Changing an Antibody Fv Against an Archaeal KH Domain Protein

The target is a KH domain-containing protein from an archaeon, and the binder is an antibody Fv with a heavy chain variable domain (HC) and a light chain variable domain (LC).

Target sequence: MNSSEELQEWLKMVLSAMVSRPDEIEVEKKSDEMGVLYTVRMAKEDRGMLIGRGGINVNAVRTLLRHIGRMIDVRASLVLEMPPLKSQTDN

Starting Fv, HC then LC: VH: EVKLVESGGGLVKPGGSLKLSCAASGFTIKDYMISWVRQTADKRLEWVASIVGASLIFYSGSVKGRFTISRDIARNILYLQMSSLRSEDTAMYYCARLFNERRDSDHWGQGTLVTVSS VL: DVVVTQTPLSLPVSLGDQASISCRSSEVSVDSDGIADIEWYLQKPGQSPKLLIYKVSNRFPGVPDRFSGSGSGTDFTLKISRVEAEDLGVYYCFDRYKKQYKFGGGTKLEIK

Here is the predicted structure of the unmutated complex.
């Protein structure tokens, strides 16, 4: 594993394995000179399962992401995103 | 236009093997979950296997250990390698791109018939 | 192991009647709003299955509004308010749970 793109694919694989609708997992990557932010989208019903009680699952993933990122000189972070509610879209 | 075309069905004896193909067009199979779903003569439907992303694969319990889903990304073809076939594997096999809420799609092929008989 | 039970197996109707099909699943994924991951399909004679309803009650684009889905917990219902000839075929509920995807046994909607 040598790049932020390979790390992106690793992250997508791990998250997809944790959920009921793996085909709805999306990982968007944004890079700047400070690091790489991975924005994760998932099916609404998978959010609780992915986070886990007290954040235990998602925090484990964050820990792995940071460690693997350091091995390849990528300062990686992760944020979970939900699709906006219909009432929040443009009228 | 999205199309899925299955092939490779036929008559095979119990214990035998068969490899099904699903040729996809109008989309890149690497970017989607593609599934095999089968239908027996009594019209019962059964999900068989799915492949998504780089290599996440999962199977129904009825076929796990006997069937292998794979794909050729360059040719845009999905495969189902069936081994240790049993009479209860006799079915019409569909290749499907099951519903994904973000992509708002539901696409099935027309199926290929597999008959397992002595 | 996930078990999905559909009733009735056969539903004879007259055109214009209301039809009601039941689905029960032993295991169901539920989102934060309490909405289950249950889909409904119709297979017309000589065709592959087509999606009608997703997440209990949402109609797939192009599905007539005479089709409605409802339910909660482990029990779900598909209703057709006025059956038309094009509605005839076999209906399936579909449960997508922890990568153990299961169809119900099917309900054949036919003219009595």
């Amino acid at each position: 594993m040598n790049s932020s793109e390979e790390l992106q694919e690793w992250l997508k694989m791990v998250l997809s394995a944790m959920v009921s609708r793996p085909d709805e997992i999306e990982v968007e990557k944004k890079s700047d000179e400070m690091g790489v932010l991975y924005t994760v989208r998932m099916a609404k019903e998978d959010r609780g399962m992915l986070i886990g009680r007290g954040g235990i699952n998602v925090n484990a993933v964050r820990t792995l992401l940071r460690h693997i990122g350091r091995m390849i000189d990528v300062r990686a972070s992760l944020v979970l995103e939900m699709p906006p509610l219909k009432s929040q879209t443009d009228n | 236009e999205v199309k899925l075309v299955e092939s490779g069905g036929g008559l095979v004896k119990p214990g035998g093997s068969l490899k099904l193909s699903c040729a996809a067009s109008g989309f890149t199979i690497k970017d989607y979950m593609i599934s095999w779903v089968r239908q027996t003569a009594d019209k019962r439907l059964e999900w068989v296997a799915s492949i998504v992303g780089a290599s996440l694969i999962f199977y129904s319990g009825s076929v796990k250990g006997r069937f292998t889903i794979s794909r050729d990304i360059a040719r845009n073809i999905l495969y189902l390698q069936m081994s240790s076939l049993r009479s209860e594997d006799t079915a019409m096999y569909y290749c499907a791109r099951l519903f994904n809420e973000r992509r708002d799609s539901d696409h099935w092929g027309q199926g290929t018939l597999v008959t397992v008989s002595s | 192991d996930v078990v999905v039970t559909q009733t009735p197996l056969s539903l004879p109707v007259s055109l214009g009647d209301q039809a009601s099909i039941s689905c029960r699943s032993s295991e169901v994924s539920v989102d934060s709003d309490g909405i289950a991951d249950i889909e409904w399909y119709l297979q017309k004679p000589g065709q592959s299955p087509k999606l009608l309803i997703y997440k209990v009650s949402n109609r797939f684009p192009g599905v007539p509004d005479r089709f409605s889905g409802s339910g909660s917990g482990t029990d779900f219902t598909l209703k057709i308010s006025r059956v038309e000839a094009e509605d005839l075929g076999v209906y399936y509920c579909f449960d997508r749970y922890k990568k153990q995807y299961k169809f119900g046994g099917g309900t054949k909607l036919e003219i009595k």

Residues are numbered sequentially along each chain. The target surface considered here combines a helical face (Glu9, Lys12, Met13, Ser16, Ala17), the nearby Pro22, Asp23 and Glu24, and a neighbouring charged area with Glu26, Arg41 and Glu45. Acidic groups are prominent, but Arg21 and Arg41 lie among them. All structures and outcomes are computed, not measured: each statement about binding is a prediction resting on a modelled interface. The starting Fv has no reliable modelled placement on the target, so its contacts cannot be assigned. It serves as the first template.

1. The first variant carries HC Ser55→Tyr, in CDR-H2. The modelled interaction is essentially unchanged, and the template stays. Tyrosine brings an aromatic ring where serine offers only a small hydroxyl group. Neither version has a dependable placement, so no contact shows whether the ring is used.

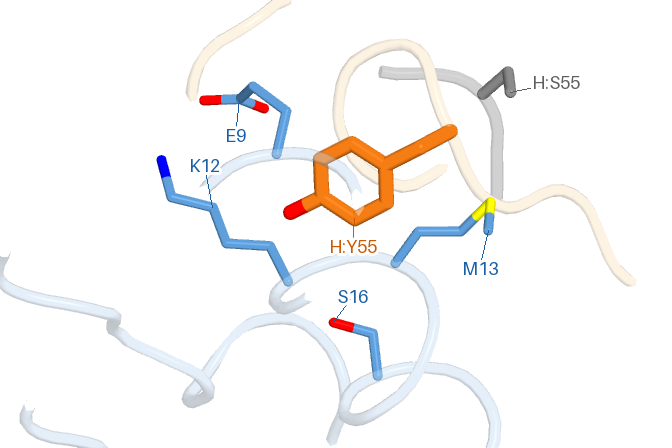
HC Ser55→Tyr near target Glu9, Lys12, Met13 and Ser16, with the old side chain gray, the new one orange and the target blue. Only one of the repeated predictions is pictured each time, with dashes for its possible hydrogen bonds; the text goes by what most predictions agree on, which may be fewer bonds.

2. The next variant joins HC Ser55→Asn, in CDR-H2, with LC Arg96→Tyr, in CDR-L3. Predicted affinity falls, and the template is kept. The light chain change removes a positive charge, which may be a loss beside an acidic surface. The two changes are not separated, and the model offers no trustworthy contacts to decide between them.

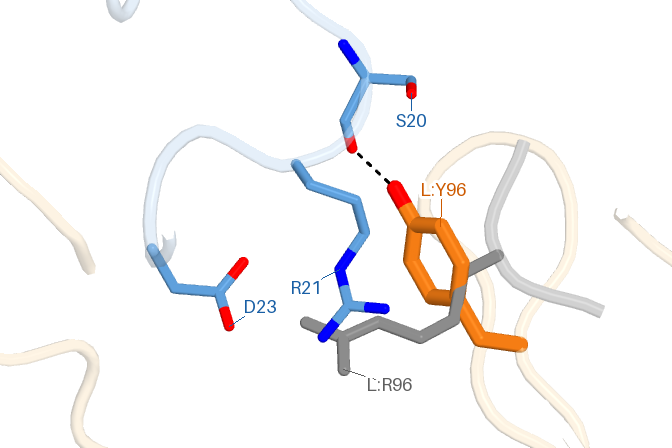
LC Arg96→Tyr near target Ser20, Arg21 and Asp23.

3. HC Phe58→His, also in CDR-H2, is made alone. It is predicted to be harmful, so Phe58 remains in the template. Histidine keeps an aromatic ring but is smaller and more polar than phenylalanine, which may suit a nonpolar contact less well. That is inference only, since neither form is placed with confidence.

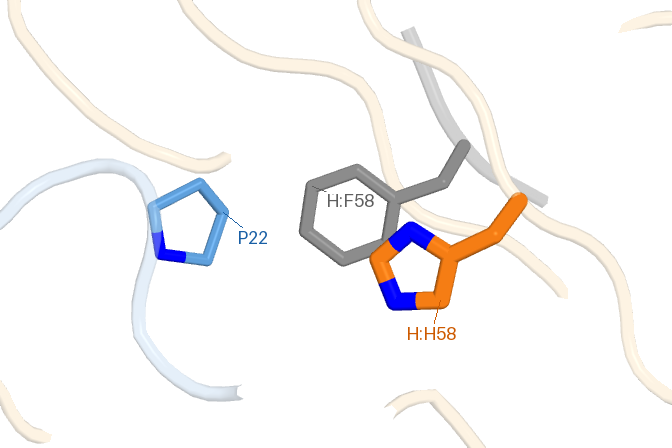
HC Phe58→His near target Pro22.

4. LC Val30→Lys/Asp37→Asn alters two positions in CDR-L1. The modelled interaction gets weaker, and the template is unchanged. One change adds a positive charge and the other removes a negative one, so the loop's charge shifts markedly. With no reliable interface before or after, neither change can be singled out.

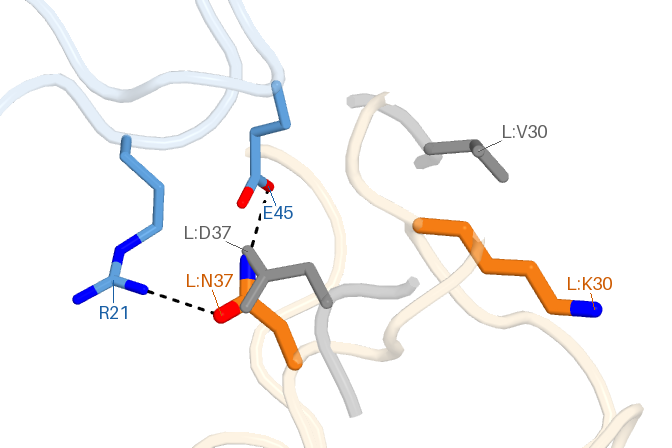
LC Val30→Lys and Asp37→Asn near target Arg21 and Glu45.

5. HC Ala54→Phe/Ser55→Asp places a large aromatic side chain beside a new acid in CDR-H2. Predicted affinity falls, and both changes are dropped. An added negative charge may be unwelcome near an acidic target, but the bulk of phenylalanine could matter as much. The modelled contacts are too uncertain to tell.

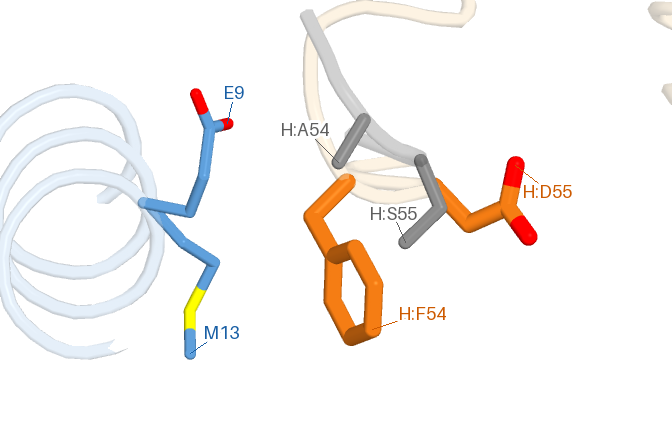
HC Ala54→Phe and Ser55→Asp near target Glu9 and Met13.

6. HC Arg103→Asp, in CDR-H3, is paired with LC Arg96→Asp, in CDR-L3. The pair is predicted to be harmful, and the template keeps both arginines. Each change swaps a positive charge for a negative one, plausibly a poor exchange against a surface rich in glutamate and aspartate. No dependable contacts confirm this.

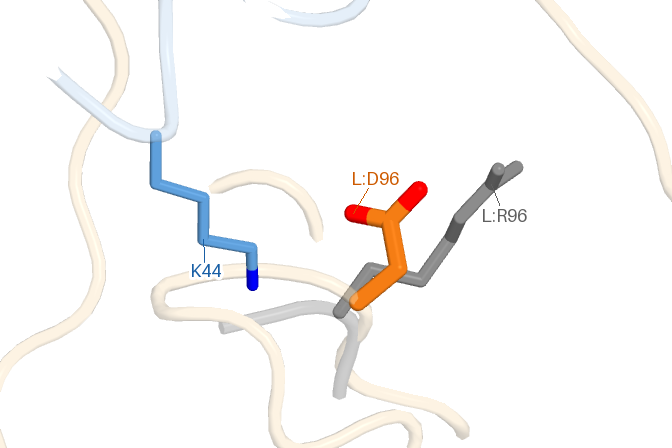
LC Arg96→Asp near target Lys44, with the old binder laid onto the new pose.

7. LC Asp33→Tyr, in CDR-L1, comes with LC Lys55→Asp, in CDR-L2. The modelled interaction weakens, and the template stands. The second change reverses a charge, which may cost attraction to target acids, while the first trades an acid for an aromatic ring. Their effects remain entangled, and neither version is placed reliably.

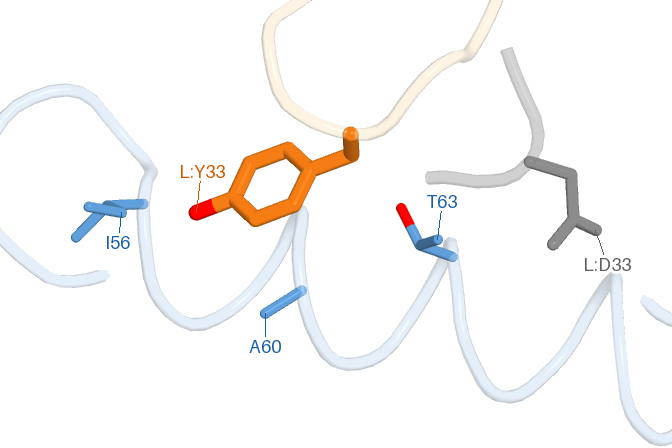
LC Asp33→Tyr near target Ile56, Ala60 and Thr63, with the old binder laid onto the new pose.

8. HC Ser55→Gln/Leu56→His makes two neighbouring CDR-H2 positions more polar or bulkier. Predicted affinity falls, so Ser55 and Leu56 are retained. Replacing leucine with histidine gives up a purely nonpolar side chain, a possible cost if it faces a greasy patch. The uncertain model cannot establish that it does.

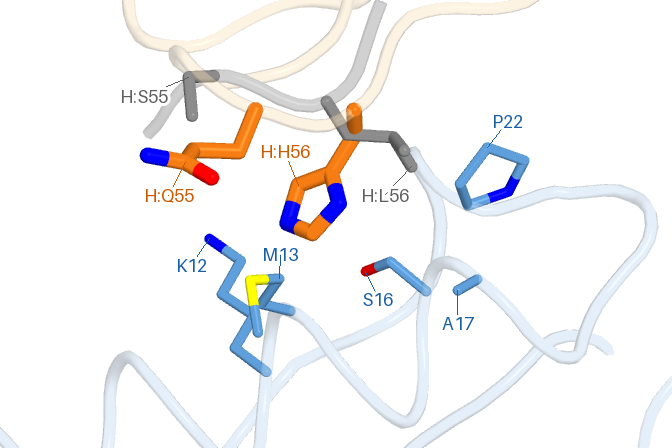
HC Ser55→Gln and Leu56→His near target Lys12, Met13, Ser16, Ala17 and Pro22.

9. HC Phe99→Ile, in CDR-H3, is a single change. It is predicted to be harmful, and phenylalanine stays in the template. Isoleucine is still nonpolar but lacks the flat aromatic ring, so the ring itself may be useful here. No secure contact is available to test the idea.

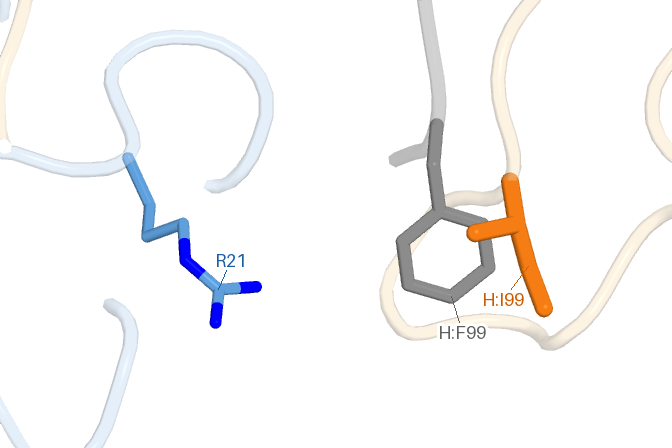
HC Phe99→Ile near target Arg21.

10. LC Glu39→Tyr, in CDR-L1, is also made alone. The modelled interaction gets weaker, and the template keeps glutamate. The change replaces a negative charge with an aromatic, largely uncharged side chain. Losing that charge may matter, but the modelled placement is too unsure to supply a partner for it.

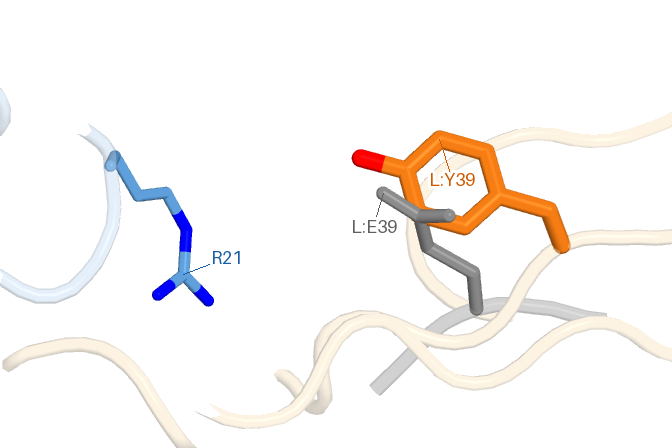
LC Glu39→Tyr near target Arg21.

11. LC Ser29→Arg/Asp31→Asn adds a positive charge to CDR-L1 and removes a negative one. Predicted affinity falls, and neither change is carried forward. More positive charge is therefore not automatically better, even against an acidic surface. The contacts are unresolved on both sides of the comparison, so the cause stays open.

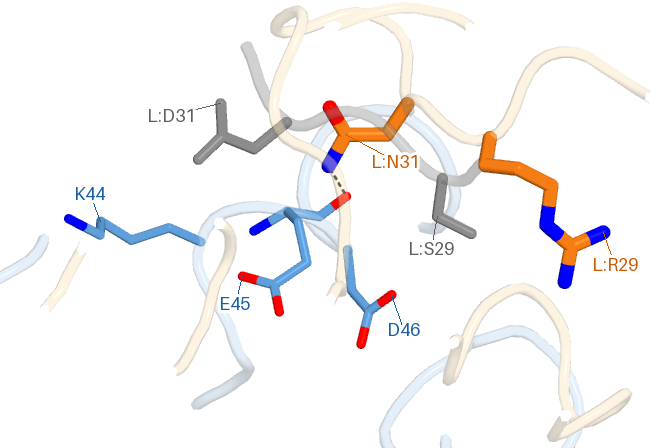
LC Ser29→Arg and Asp31→Asn near target Lys44, Glu45 and Asp46, with the old binder laid onto the new pose.

12. HC Gly53→Thr/Phe58→Tyr changes two CDR-H2 positions. Predicted affinity rises by a large margin, and the pair enters the template. The model now settles on a usable placement: Thr53 lies against target Glu9, Lys12 and Met13, and Tyr58 against Pro22. Threonine supplies a side chain that glycine lacks, while tyrosine keeps the aromatic ring and adds a hydroxyl; together they may help anchor the loop. Their separate shares are unknown.

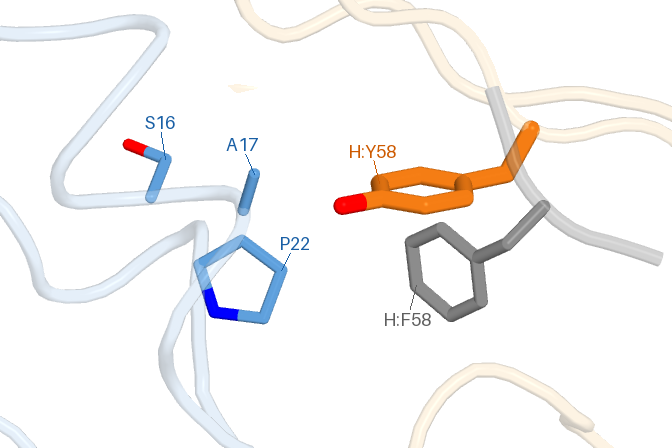
HC Phe58→Tyr near target Ser16, Ala17 and Pro22.

13. HC Asp104→Asn, in CDR-H3, is combined with LC Gln100→Lys, in CDR-L3. The modelled interaction gets stronger, and both changes join the template. Neither position has a steady target contact before or after. Elsewhere, the backbone of HC Glu101 gains a hydrogen bond to target Glu24, while HC Arg103 no longer rests against Glu26. The pair makes the binder more positive, which may help at longer range, but the direct contacts do not explain the gain.

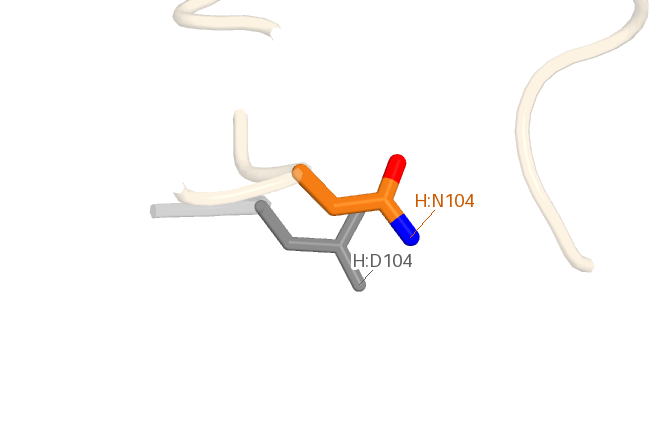
HC Asp104→Asn, with no target residue close enough to be drawn.

14. HC Glu101→Lys, in CDR-H3, is joined by LC Asp37→Ser, in CDR-L1. The combination is predicted to be harmful, and the template is kept. Lys101 retains the backbone hydrogen bond to target Glu24 and removes the clash of like charges there, yet shows no salt bridge. Asp37 had paired with target Arg21; Ser37 instead hydrogen-bonds to Glu45. The lost salt bridge may outweigh the relief at position 101, though the two effects are not isolated.

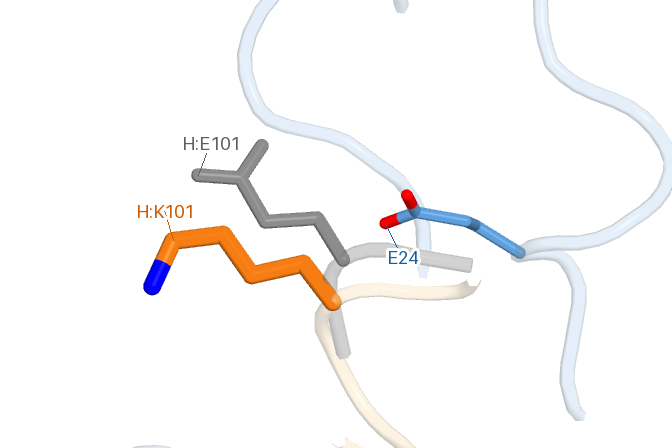
HC Glu101→Lys near target Glu24.

15. HC Val52→Pro/Tyr58→Ser returns to CDR-H2. Predicted affinity falls sharply, and the template stays. Val52 had made slight contact with target Lys12, Ser16 and Pro22, and Tyr58 with Ser16, Ala17 and Pro22. Afterwards the model finds no reliable placement. Serine is too small to replace tyrosine's aromatic surface, a likely part of the loss, but proline's effect on the loop cannot be separated from it.

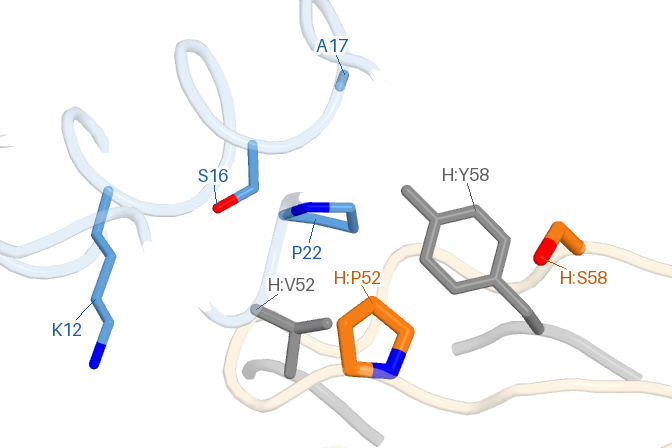
HC Val52→Pro and Tyr58→Ser near target Lys12, Ser16, Ala17 and Pro22.

16. HC Glu101→Arg, in CDR-H3, is tested by itself. It is predicted to be helpful, and arginine enters the template. The backbone hydrogen bond to target Glu24 remains, while the side chain now forms salt bridges with Glu24 and Glu45 and lies against Glu24. Replacing repulsion with attraction is the likely reason. The gain comes despite a nearby like charge, target Arg21, and the loss of HC Asn100's contact with Glu24.

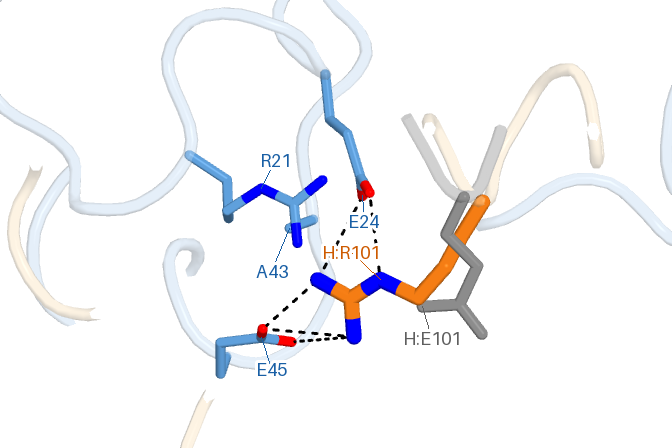
HC Glu101→Arg near target Arg21, Glu24, Ala43 and Glu45.

17. HC Thr53→Leu, in CDR-H2, is paired with HC Arg102→Trp, in CDR-H3. The modelled interaction becomes far weaker, and the template is unchanged. Leu53 keeps only Met13 of the three target residues Thr53 had touched. Trp102 still lies against Glu24, Glu26 and Arg41 and hydrogen-bonds to the backbone of Glu24, but the salt bridge with Glu26 and the backbone bond with Gln88 disappear. The pose also shifts, costing HC Arg101 its salt bridge with Glu45. Lost charge pairing is a plausible cause, though the blame cannot be divided.

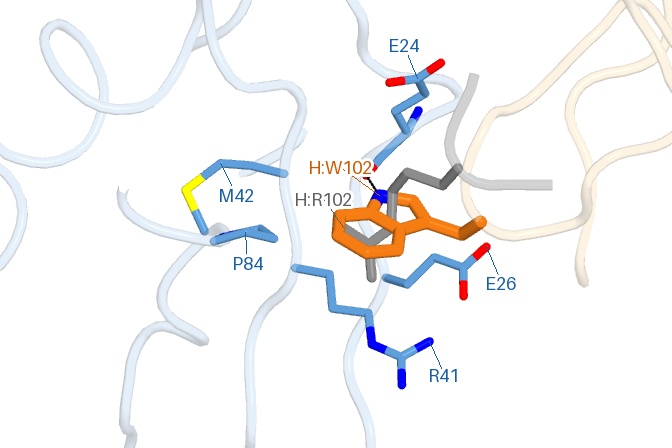
HC Arg102→Trp near target Glu24, Glu26, Arg41, Met42 and Pro84.

The best design overall is therefore the template from paragraph 16, carrying HC Gly53→Thr/Phe58→Tyr/Glu101→Arg/Asp104→Asn and LC Gln100→Lys. Its predicted affinity is far above that of the starting Fv, with moderate confidence in the modelled interface.

Final Fv, HC then LC: VH: EVKLVESGGGLVKPGGSLKLSCAASGFTIKDYMISWVRQTADKRLEWVASIVTASLIYYSGSVKGRFTISRDIARNILYLQMSSLRSEDTAMYYCARLFNRRRNSDHWGQGTLVTVSS VL: DVVVTQTPLSLPVSLGDQASISCRSSEVSVDSDGIADIEWYLQKPGQSPKLLIYKVSNRFPGVPDRFSGSGSGTDFTLKISRVEAEDLGVYYCFDRYKKKYKFGGGTKLEIK

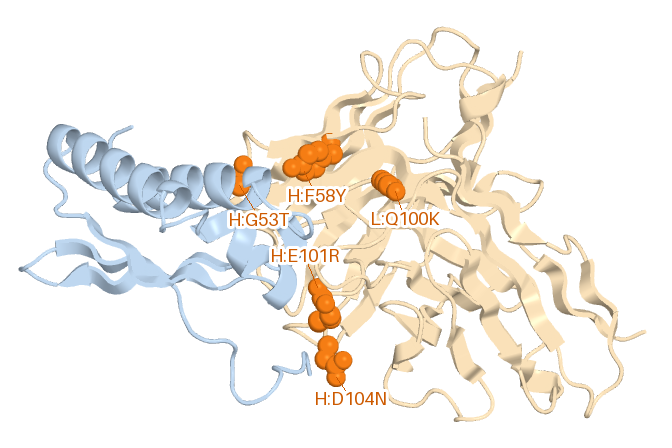
The whole final complex, with the target pale blue, the binder pale orange and the side chains that differ from the start shown as orange spheres.

What this target wants from a binder

The predictions favor a CDR-H2 that fits the helical face. Thr53 suits the mixed patch of target Glu9, Lys12 and Met13, and Leu56 meets Met13, Ser16 and Ala17. At position 58 an aromatic residue, tyrosine or phenylalanine, looks preferable to histidine or serine, although only histidine was tested alone.

In CDR-H3, arginines answer the target's acids: Arg101 pairs with Glu24 and Glu45, and Arg102 and Arg103 with Glu26. The case is clearest at 101, where arginine alone improves on glutamate; lysine did not help in its one pairing. Phe99 is also worth keeping.

The light chain needs charges of both signs. Lys55 pairs with target Glu45 and Arg96 with Asp23, while Asp37 pairs with Arg21. Lys99 reaches the backbone of Ala17 and Val19.

The predictions advise against acids facing Glu24, against giving up these salt bridges, and against adding positive charge without regard to Arg21 and Arg41. Where changes were tested only in pairs, these lessons remain provisional.